Mutating a nanobody against a Granulicella DUF4440 protein

The target was a DUF4440 domain-containing protein from Granulicella: MLSAADKREIVAVVHGFEDAWAKRDMDAFRAMLTEDCDWVNIVGMHWHGREEVTEMHRVLLEGRYKGVNVHTLSHEESEIAPGVALVVQKSQLDDFTTPDGHLVKGLQNMGIMVLVKRDGKWLIRASENSSIDPRASMKPPAQ

The starting nanobody, numbered sequentially along its chain, was: QVQLVESGGGLVQPGRSLRLSCAASGYSFRLYWFAWYRQAPGKQRELVASIDDLGSTNYADSVKGRFTISRDNGKNTVYLQMNSLKPEDTAVYYCNVVVGDYWGQGTQVTVSS

Predicted starting complex, target first:
Amino acid sequence: MLSAADKREIVAVVHGFEDAWAKRDMDAFRAMLTEDCDWVNIVGMHWHGREEVTEMHRVLLEGRYKGVNVHTLSHEESEIAPGVALVVQKSQLDDFTTPDGHLVKGLQNMGIMVLVKRDGKWLIRASENSSIDPRASMKPPAQ
Amino acid sequence: QVQLVESGGGLVQPGRSLRLSCAASGYSFRLYWFAWYRQAPGKQRELVASIDDLGSTNYADSVKGRFTISRDNGKNTVYLQMNSLKPEDTAVYYCNVVVGDYWGQGTQVTVSS
Repeated sequence: MLSAADKREIVAVVHGFEDAWAKRDMDAFRAMLTEDCDWVNIVGMHWHGREEVTEMHRVLLEGRYKGVNVHTLSHEESEIAPGVALVVQKSQLDDFTTPDGHLVKGLQNMGIMVLVKRDGKWLIRASENSSIDPRASMKPPAQ
Repeated sequence: QVQLVESGGGLVQPGRSLRLSCAASGYSFRLYWFAWYRQAPGKQRELVASIDDLGSTNYADSVKGRFTISRDNGKNTVYLQMNSLKPEDTAVYYCNVVVGDYWGQGTQVTVSS
């Protein structure tokens, strides 16, 4: 069971990620990761370790998501073992334009982070993100 | 910043071969996933081939068995070997880094008698 202090720190990690994106602060982002962090991005790339994860986020934020921020819409946190927490979060990106001129509005993602407490600090040990497809939530026409 | 420069395009007769190169700058070439796209006049840009960081490849059905994508991490270069070229392969070919969505300027391939 997470203490109130642990919950506050874990929530601070969630919002710290959002803030690091907004500021393009890769040092702050790097500091949130364990050395051995695993990251699976929305297209299925697997980045190994803090240095790769940080560099590939920099590449993403300087390219496709230049000027695009991420916003946390919801988060649920739980302790799954002593010093190990799971966060399930929903997020939304700013609108952006694809290379072929298509406007992407309000793209939403659902993600999981595994956090570990190391030396009294909660750090991201693993992350995976999936796109939310609004077509999957539509009821059949005969309903 | 990731920068991509394609080369190796040209005019060739049907049945001949060309090898395209994509020189990539940037810190982390070995981590990138690459793709070749092509665009003929008046048509949508289409995926031709892709290669991930481990060398696993995918191909559009129209080029399977004729085209081979490869990478040389030591030279920071991605290649597209195009064999048995057909007139319908005529297009501008673009190199793309999948993460970050970086593109080169393209190289023209024209297959004509």

All structures and binding outcomes here were computed predictions, and none came from an assay.

The first mutant changed the binder's Val98, in CDR3, to Trp, and the modelled complex seemed more tightly bound. Valine had rested against the target's Met45. Tryptophan reached the target's Val43, Leu60 and Arg64 and made a backbone hydrogen bond to that arginine. Covering this largely hydrophobic patch apparently outweighed the hydrogen bonds lost by the binder's Gly100 and Tyr102. This became the incumbent, the best design so far.

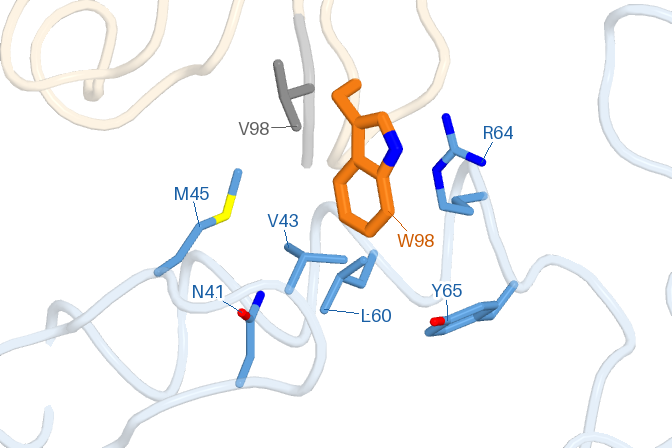
Val98 to Trp is shown near the target's Val43, Met45, Leu60 and Arg64, with the old side chain gray, the new one orange and target residues blue. Throughout, dashed lines are the polar contacts of just the one model drawn; the text counts only contacts that most of the models share.

Next, Ser28 in the binder's CDR1 went to Asp. Computationally, this mutant bound far less favorably than the incumbent. Serine had only grazed the target's Glu55, and with aspartate the binder could not be placed reliably. Repulsion between the two carboxylates was a plausible cause.

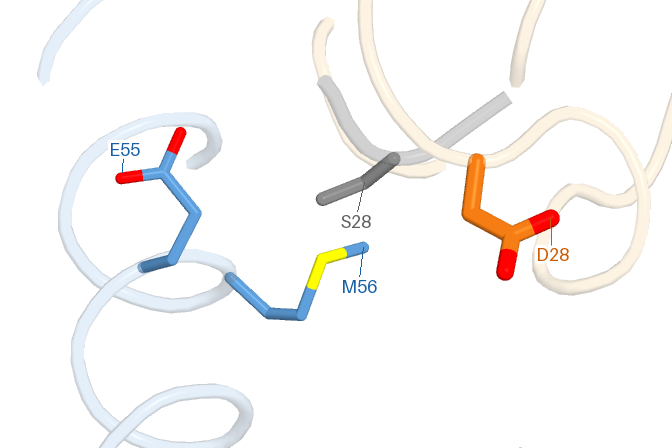
Ser28 to Asp is shown beside the target's Glu55 and Met56.

Applied to the incumbent, Ser28 to Met together with Leu54 to Lys in CDR2 was predicted to favor binding. Methionine, long and uncharged, lay along a target helix against Glu52, Glu55 and Met56, while binder position 54 had no lasting contact before or after. Elsewhere, Trp98 picked up the target's Met45, and Tyr102 left its Val59. The contacts pointed to Met28, although neither mutation was tested alone. Both were carried forward.

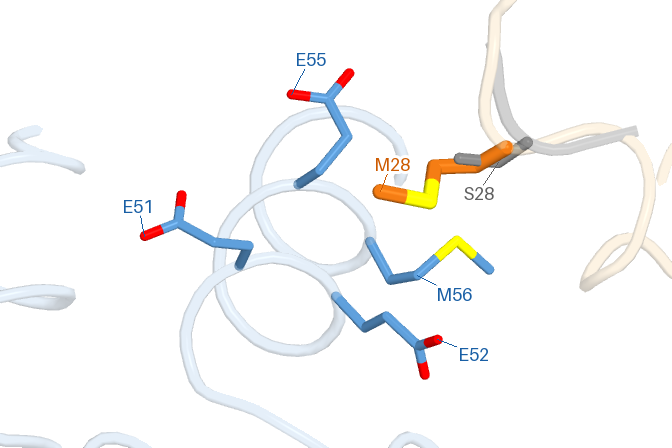
Ser28 to Met is shown with the target's Glu52, Glu55 and Met56.

After the binder's Gly100 went to Ile in CDR3, predicted binding was weaker. Glycine had brushed the target's Val59, Gly63 and Arg64, and isoleucine brushed only the last two. The added bulk found no real packing in this setting, but the contacts did not otherwise explain the loss.

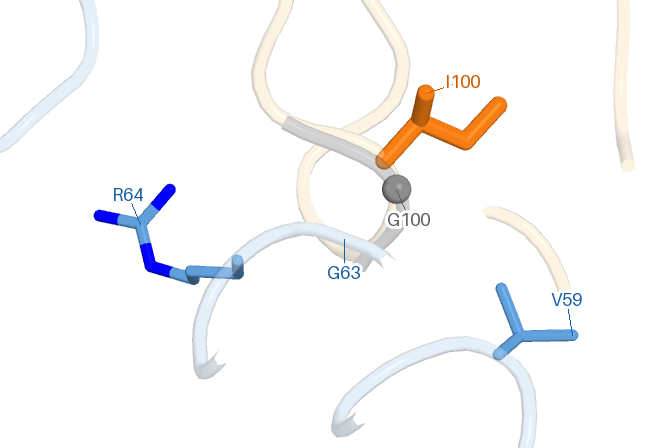
Gly100 to Ile is shown near the target's Val59, Gly63 and Arg64.

Three CDR3 mutations then came together, Trp98 to Val, Gly100 to Ser and Asp101 to Trp, and the prediction was a much looser binder than the incumbent. Where aspartate had touched the target's Gly63, Trp101 spread over Arg64, Phe96, Thr98 and Pro99. Ser100 took over a backbone hydrogen bond to Arg64 from the binder's Val99. Val98, however, barely reached the target's Met45 and gave up the other tryptophan contacts. The new packing may have been a poor exchange for that patch.

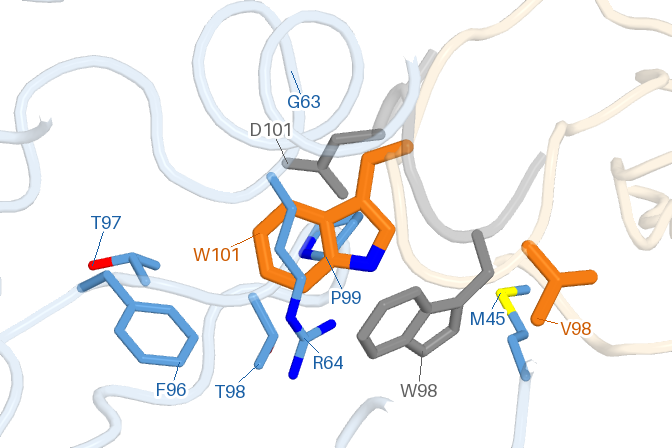
Asp101 to Trp and Trp98 to Val are shown with the target's Met45, Arg64, Phe96 and Pro99.

Relative to the incumbent, Val99 to Phe in CDR3 was expected to bind worse. Valine had contacted the target's Met45, Val59 and Leu60 and hydrogen-bonded to the backbone of Arg64. Phenylalanine traded Val59 for Val43 and Trp47, and the backbone bond passed to the binder's Gly100. Although Tyr102 gained contacts, the binder's Met28, Trp33 and Asp101 each lost packing, suggesting that fitting the ring here had a cost elsewhere.

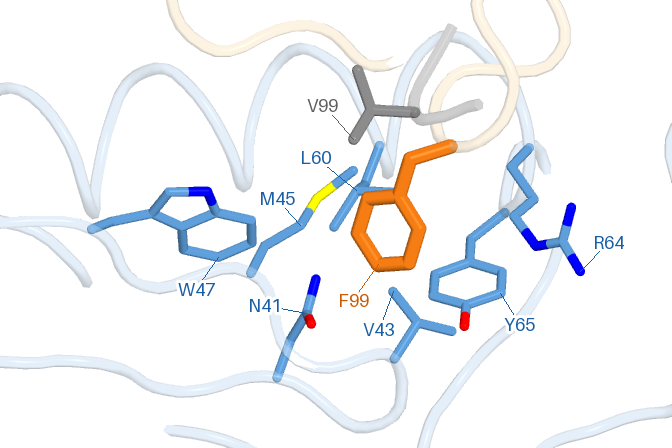
Val99 to Phe is shown among the target's Val43, Met45, Trp47 and Leu60.

With Leu31 to Val and Tyr32 to Ile in CDR1, the modelled complex seemed far more loosely bound. Both original residues had leaned on the target's Met56, and leucine also on Glu52. The mutant gave no trustworthy pose. Shorter, beta-branched side chains may have fitted the helix poorly, but their effects could not be separated.

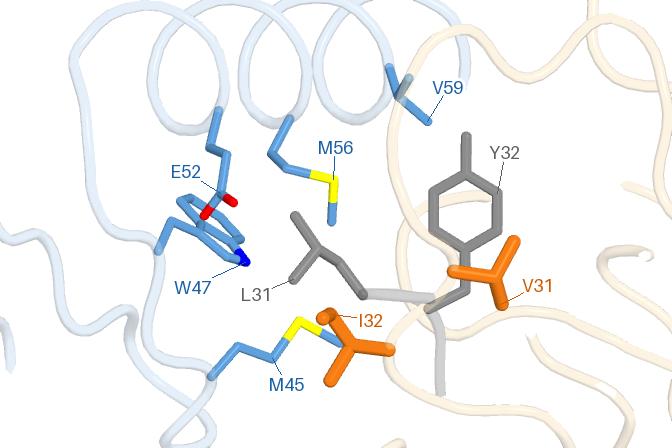
Leu31 to Val and Tyr32 to Ile are overlaid on the incumbent's pose near the target's Trp47, Glu52 and Met56.

Computationally, the binder carrying Gly100 to Trp bound far less favorably than the incumbent. Glycine had sat lightly against the target's Val59, Gly63 and Arg64, and no dependable pose emerged with tryptophan. Perhaps the large ring lacked room where the target's helix gave way to a loop.

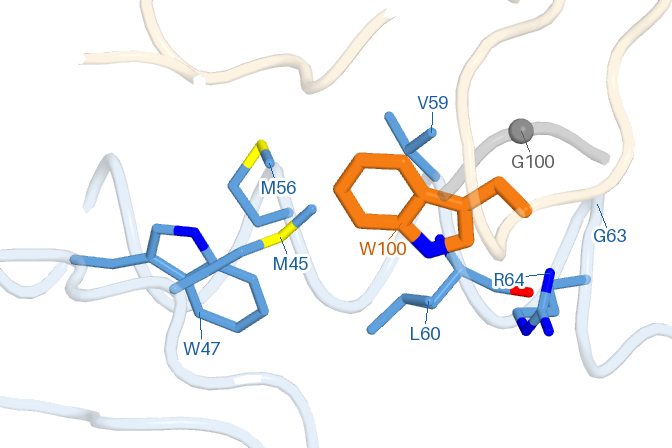
Gly100 to Trp is overlaid on the incumbent's pose near the target's Val59, Leu60, Gly63 and Arg64.

Applied to the incumbent, Leu31 to Lys was predicted to disfavor binding. Lysine kept leucine's packing against the target's Glu52 and Met56, adding a salt bridge to Glu52 and a hydrogen bond to the backbone of His46. But the binder's Arg30 lost its own bridge to Glu52. One ion pair had simply replaced another, probably at the price of partly burying a charge.

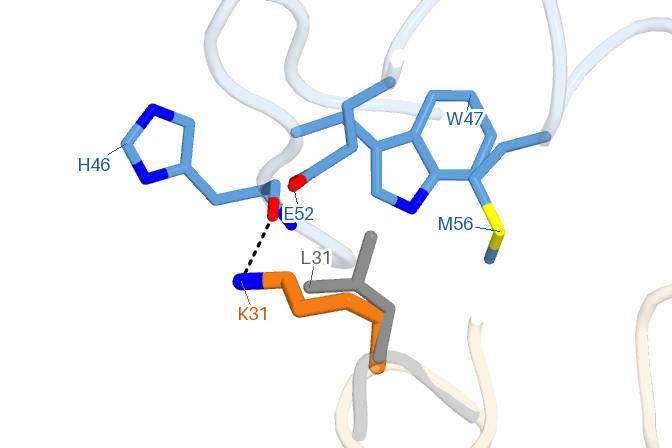
Leu31 to Lys is shown with the target's His46, Trp47, Glu52 and Met56.

The next mutant combined Met28 to Ser, Tyr32 to Asp and Trp98 to Ile, and its computed binding was weaker. Ser28 lost hold of the target's helix, and Asp32 only skimmed Met45 and Met56, where tyrosine had packed against the latter. Ile98 kept the target's Met45 and the hydrogen bond to Arg64, but lost Val43 and Leu60. The whole pose shifted, plausibly because so much hydrophobic surface had gone at once.

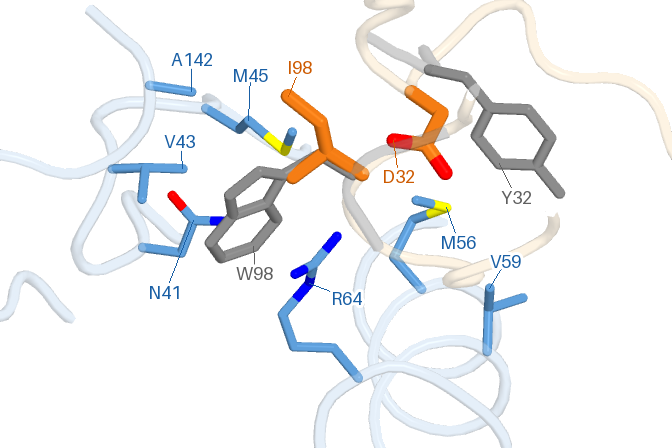
Trp98 to Ile and Tyr32 to Asp are shown with the target's Val43, Met45, Met56 and Arg64.

For Met28 to Ser, Arg30 to Lys and Tyr32 to Phe, all in CDR1, the prediction was a looser binder than the incumbent. Phenylalanine preserved the contact with the target's Met56. Serine, however, hardly touched the helix, and lysine did not maintain arginine's salt bridge to the target's Glu52 despite having the same charge. Either loss could have contributed.

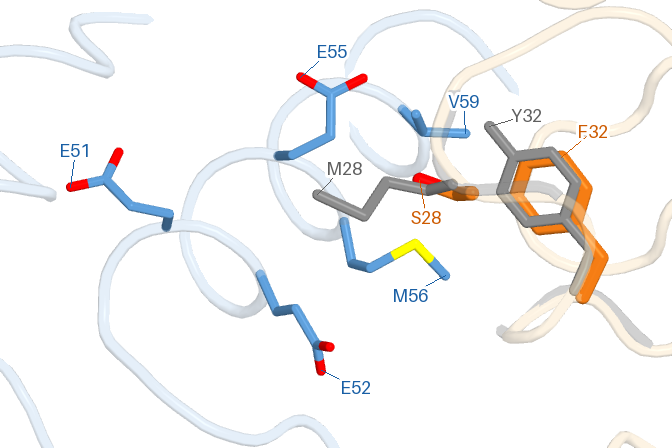
Met28 to Ser and Tyr32 to Phe are shown beside the target's Glu52, Glu55 and Met56.

Relative to the incumbent, Leu31 to Met with Tyr32 to Ile was expected to bind far worse. Both positions still met the target's Met56, and position 31 still met Glu52. The binder's Met28 slipped off Met56, while Trp98 gained the target's Ile42. These modest changes did not explain so large a drop, though both mutants containing Ile32 had fared badly.

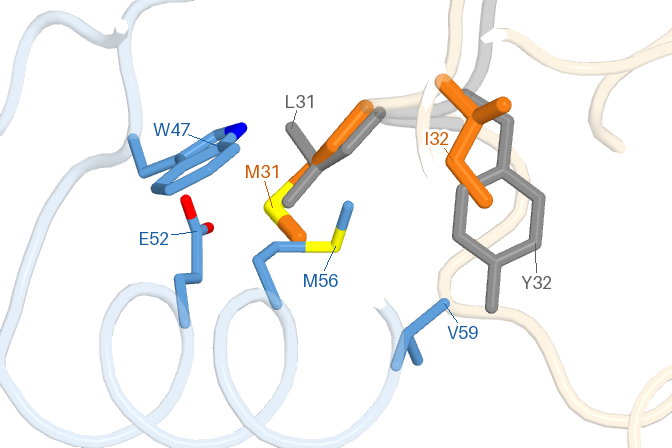
Leu31 to Met and Tyr32 to Ile are shown with the target's Trp47, Glu52, Met56 and Val59.

With Arg30 to Asp in CDR1 and Asp101 to Leu in CDR3, the modelled complex seemed much more loosely bound. Arginine had paired with the target's Glu52, and Asp101 had rested on its Gly63. No reliable pose remained. Placing a negative charge opposite Glu52 was a likely problem, but the leucine could also have mattered.

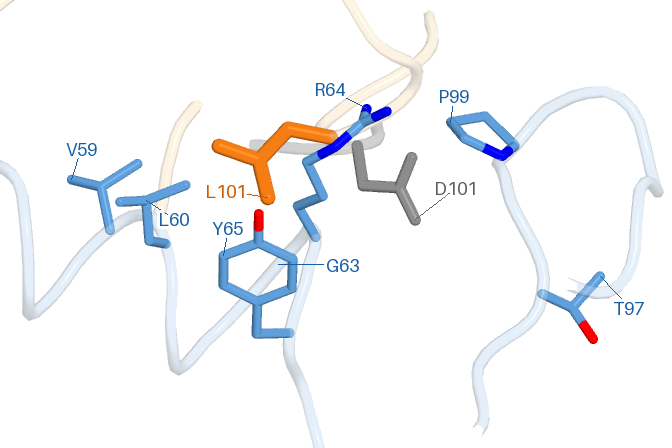
Asp101 to Leu is overlaid on the incumbent's pose near the target's Gly63, Arg64 and Pro99.

Computationally, the binder carrying Tyr32 to Leu, Gly55 to Ser and Trp98 to Ile bound far less favorably than the incumbent. Leu32 still touched the target's Met56, and binder position 55, in CDR2, still had no steady partner. Ile98 held none of tryptophan's contacts, and Met28 left the helix, while the binder's Tyr27 found the target's Arg58, Val59 and Glu62. Losing packing in both CDR1 and CDR3 probably outweighed that gain.

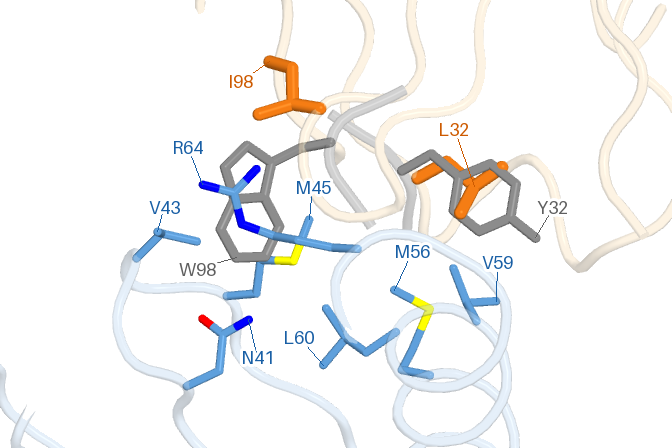
Trp98 to Ile and Tyr32 to Leu are shown with the target's Val43, Met45, Met56 and Leu60.

Applied to the incumbent, Tyr27 to Lys in CDR1 with Val99 to Phe and Gly100 to Ile in CDR3 was predicted to favor binding. Lys27 gave up tyrosine's contact with the target's Glu55. Phe99 kept the target's Met45 and Leu60 and added packing against Ile42, Val43 and Arg64. Where glycine had hardly touched, Ile100 settled onto Val59 and Leu60 and took over the backbone bond to Arg64. The binder's Tyr102 regained its hydrogen bonds to the target's backbone, though Trp33 and Trp98 ceded some contacts. Phe99 and Ile100 had each been unfavorable alone, so they may have worked as a pair, with isoleucine covering the Val59 surface that phenylalanine vacated. Lys27 might also have helped near the acidic helix. All three were kept.

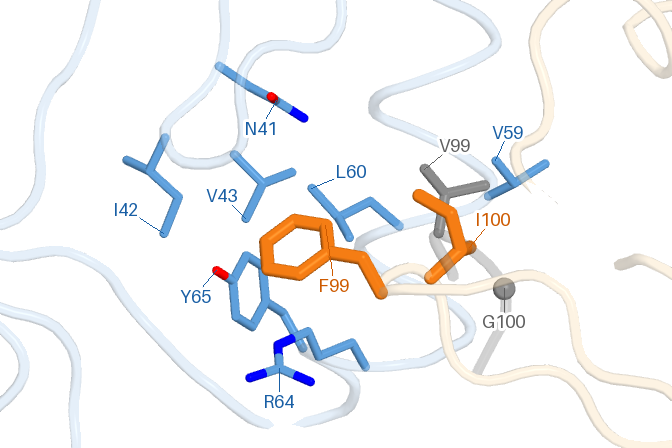
Val99 to Phe and Gly100 to Ile are shown near the target's Ile42, Val43, Val59, Leu60 and Arg64, with the earlier binder laid onto the mutant's pose.

That mutant was the best overall, with a confidently modelled interface and predicted binding far better than at the start. It carried Lys27, Met28, Lys54, Trp98, Phe99 and Ile100: QVQLVESGGGLVQPGRSLRLSCAASGKMFRLYWFAWYRQAPGKQRELVASIDDKGSTNYADSVKGRFTISRDNGKNTVYLQMNSLKPEDTAVYYCNVWFIDYWGQGTQVTVSS

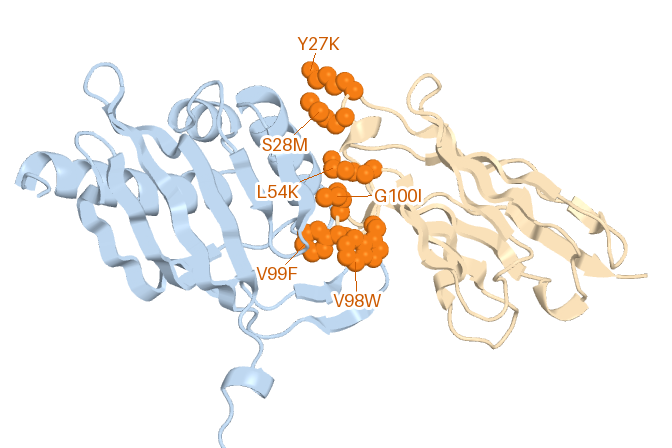
The final complex is shown with the target pale blue, the binder pale orange and the side chains that differ from the start as orange spheres.

In CDR1, the predictions favored side chains that complemented the target's acidic helix and its Met56: a long, uncharged methionine at 28, arginine at 30 to pair with the target's Glu52, leucine at 31, and tyrosine at 32. Mutants with aspartate at 28, 30 or 32, lysine at 31, or no aromatic ring at 32 all fared worse, although most carried other mutations too.

In CDR3, the predictions favored hydrophobic cover for the target's Ile42, Val43, Met45, Val59 and Leu60. That came from aromatic rings at 98 and 99 and isoleucine at 100, supported by Trp33 from CDR1. Around this core, the binder's backbone at 100 and the carboxylate of Asp101 held the target's Arg64, and Tyr102 hydrogen-bonded to the backbone of its Val59 and Gly63. The predictions argued against a smaller residue at 98, tryptophan at 100, and introducing either Phe99 or Ile100 on its own.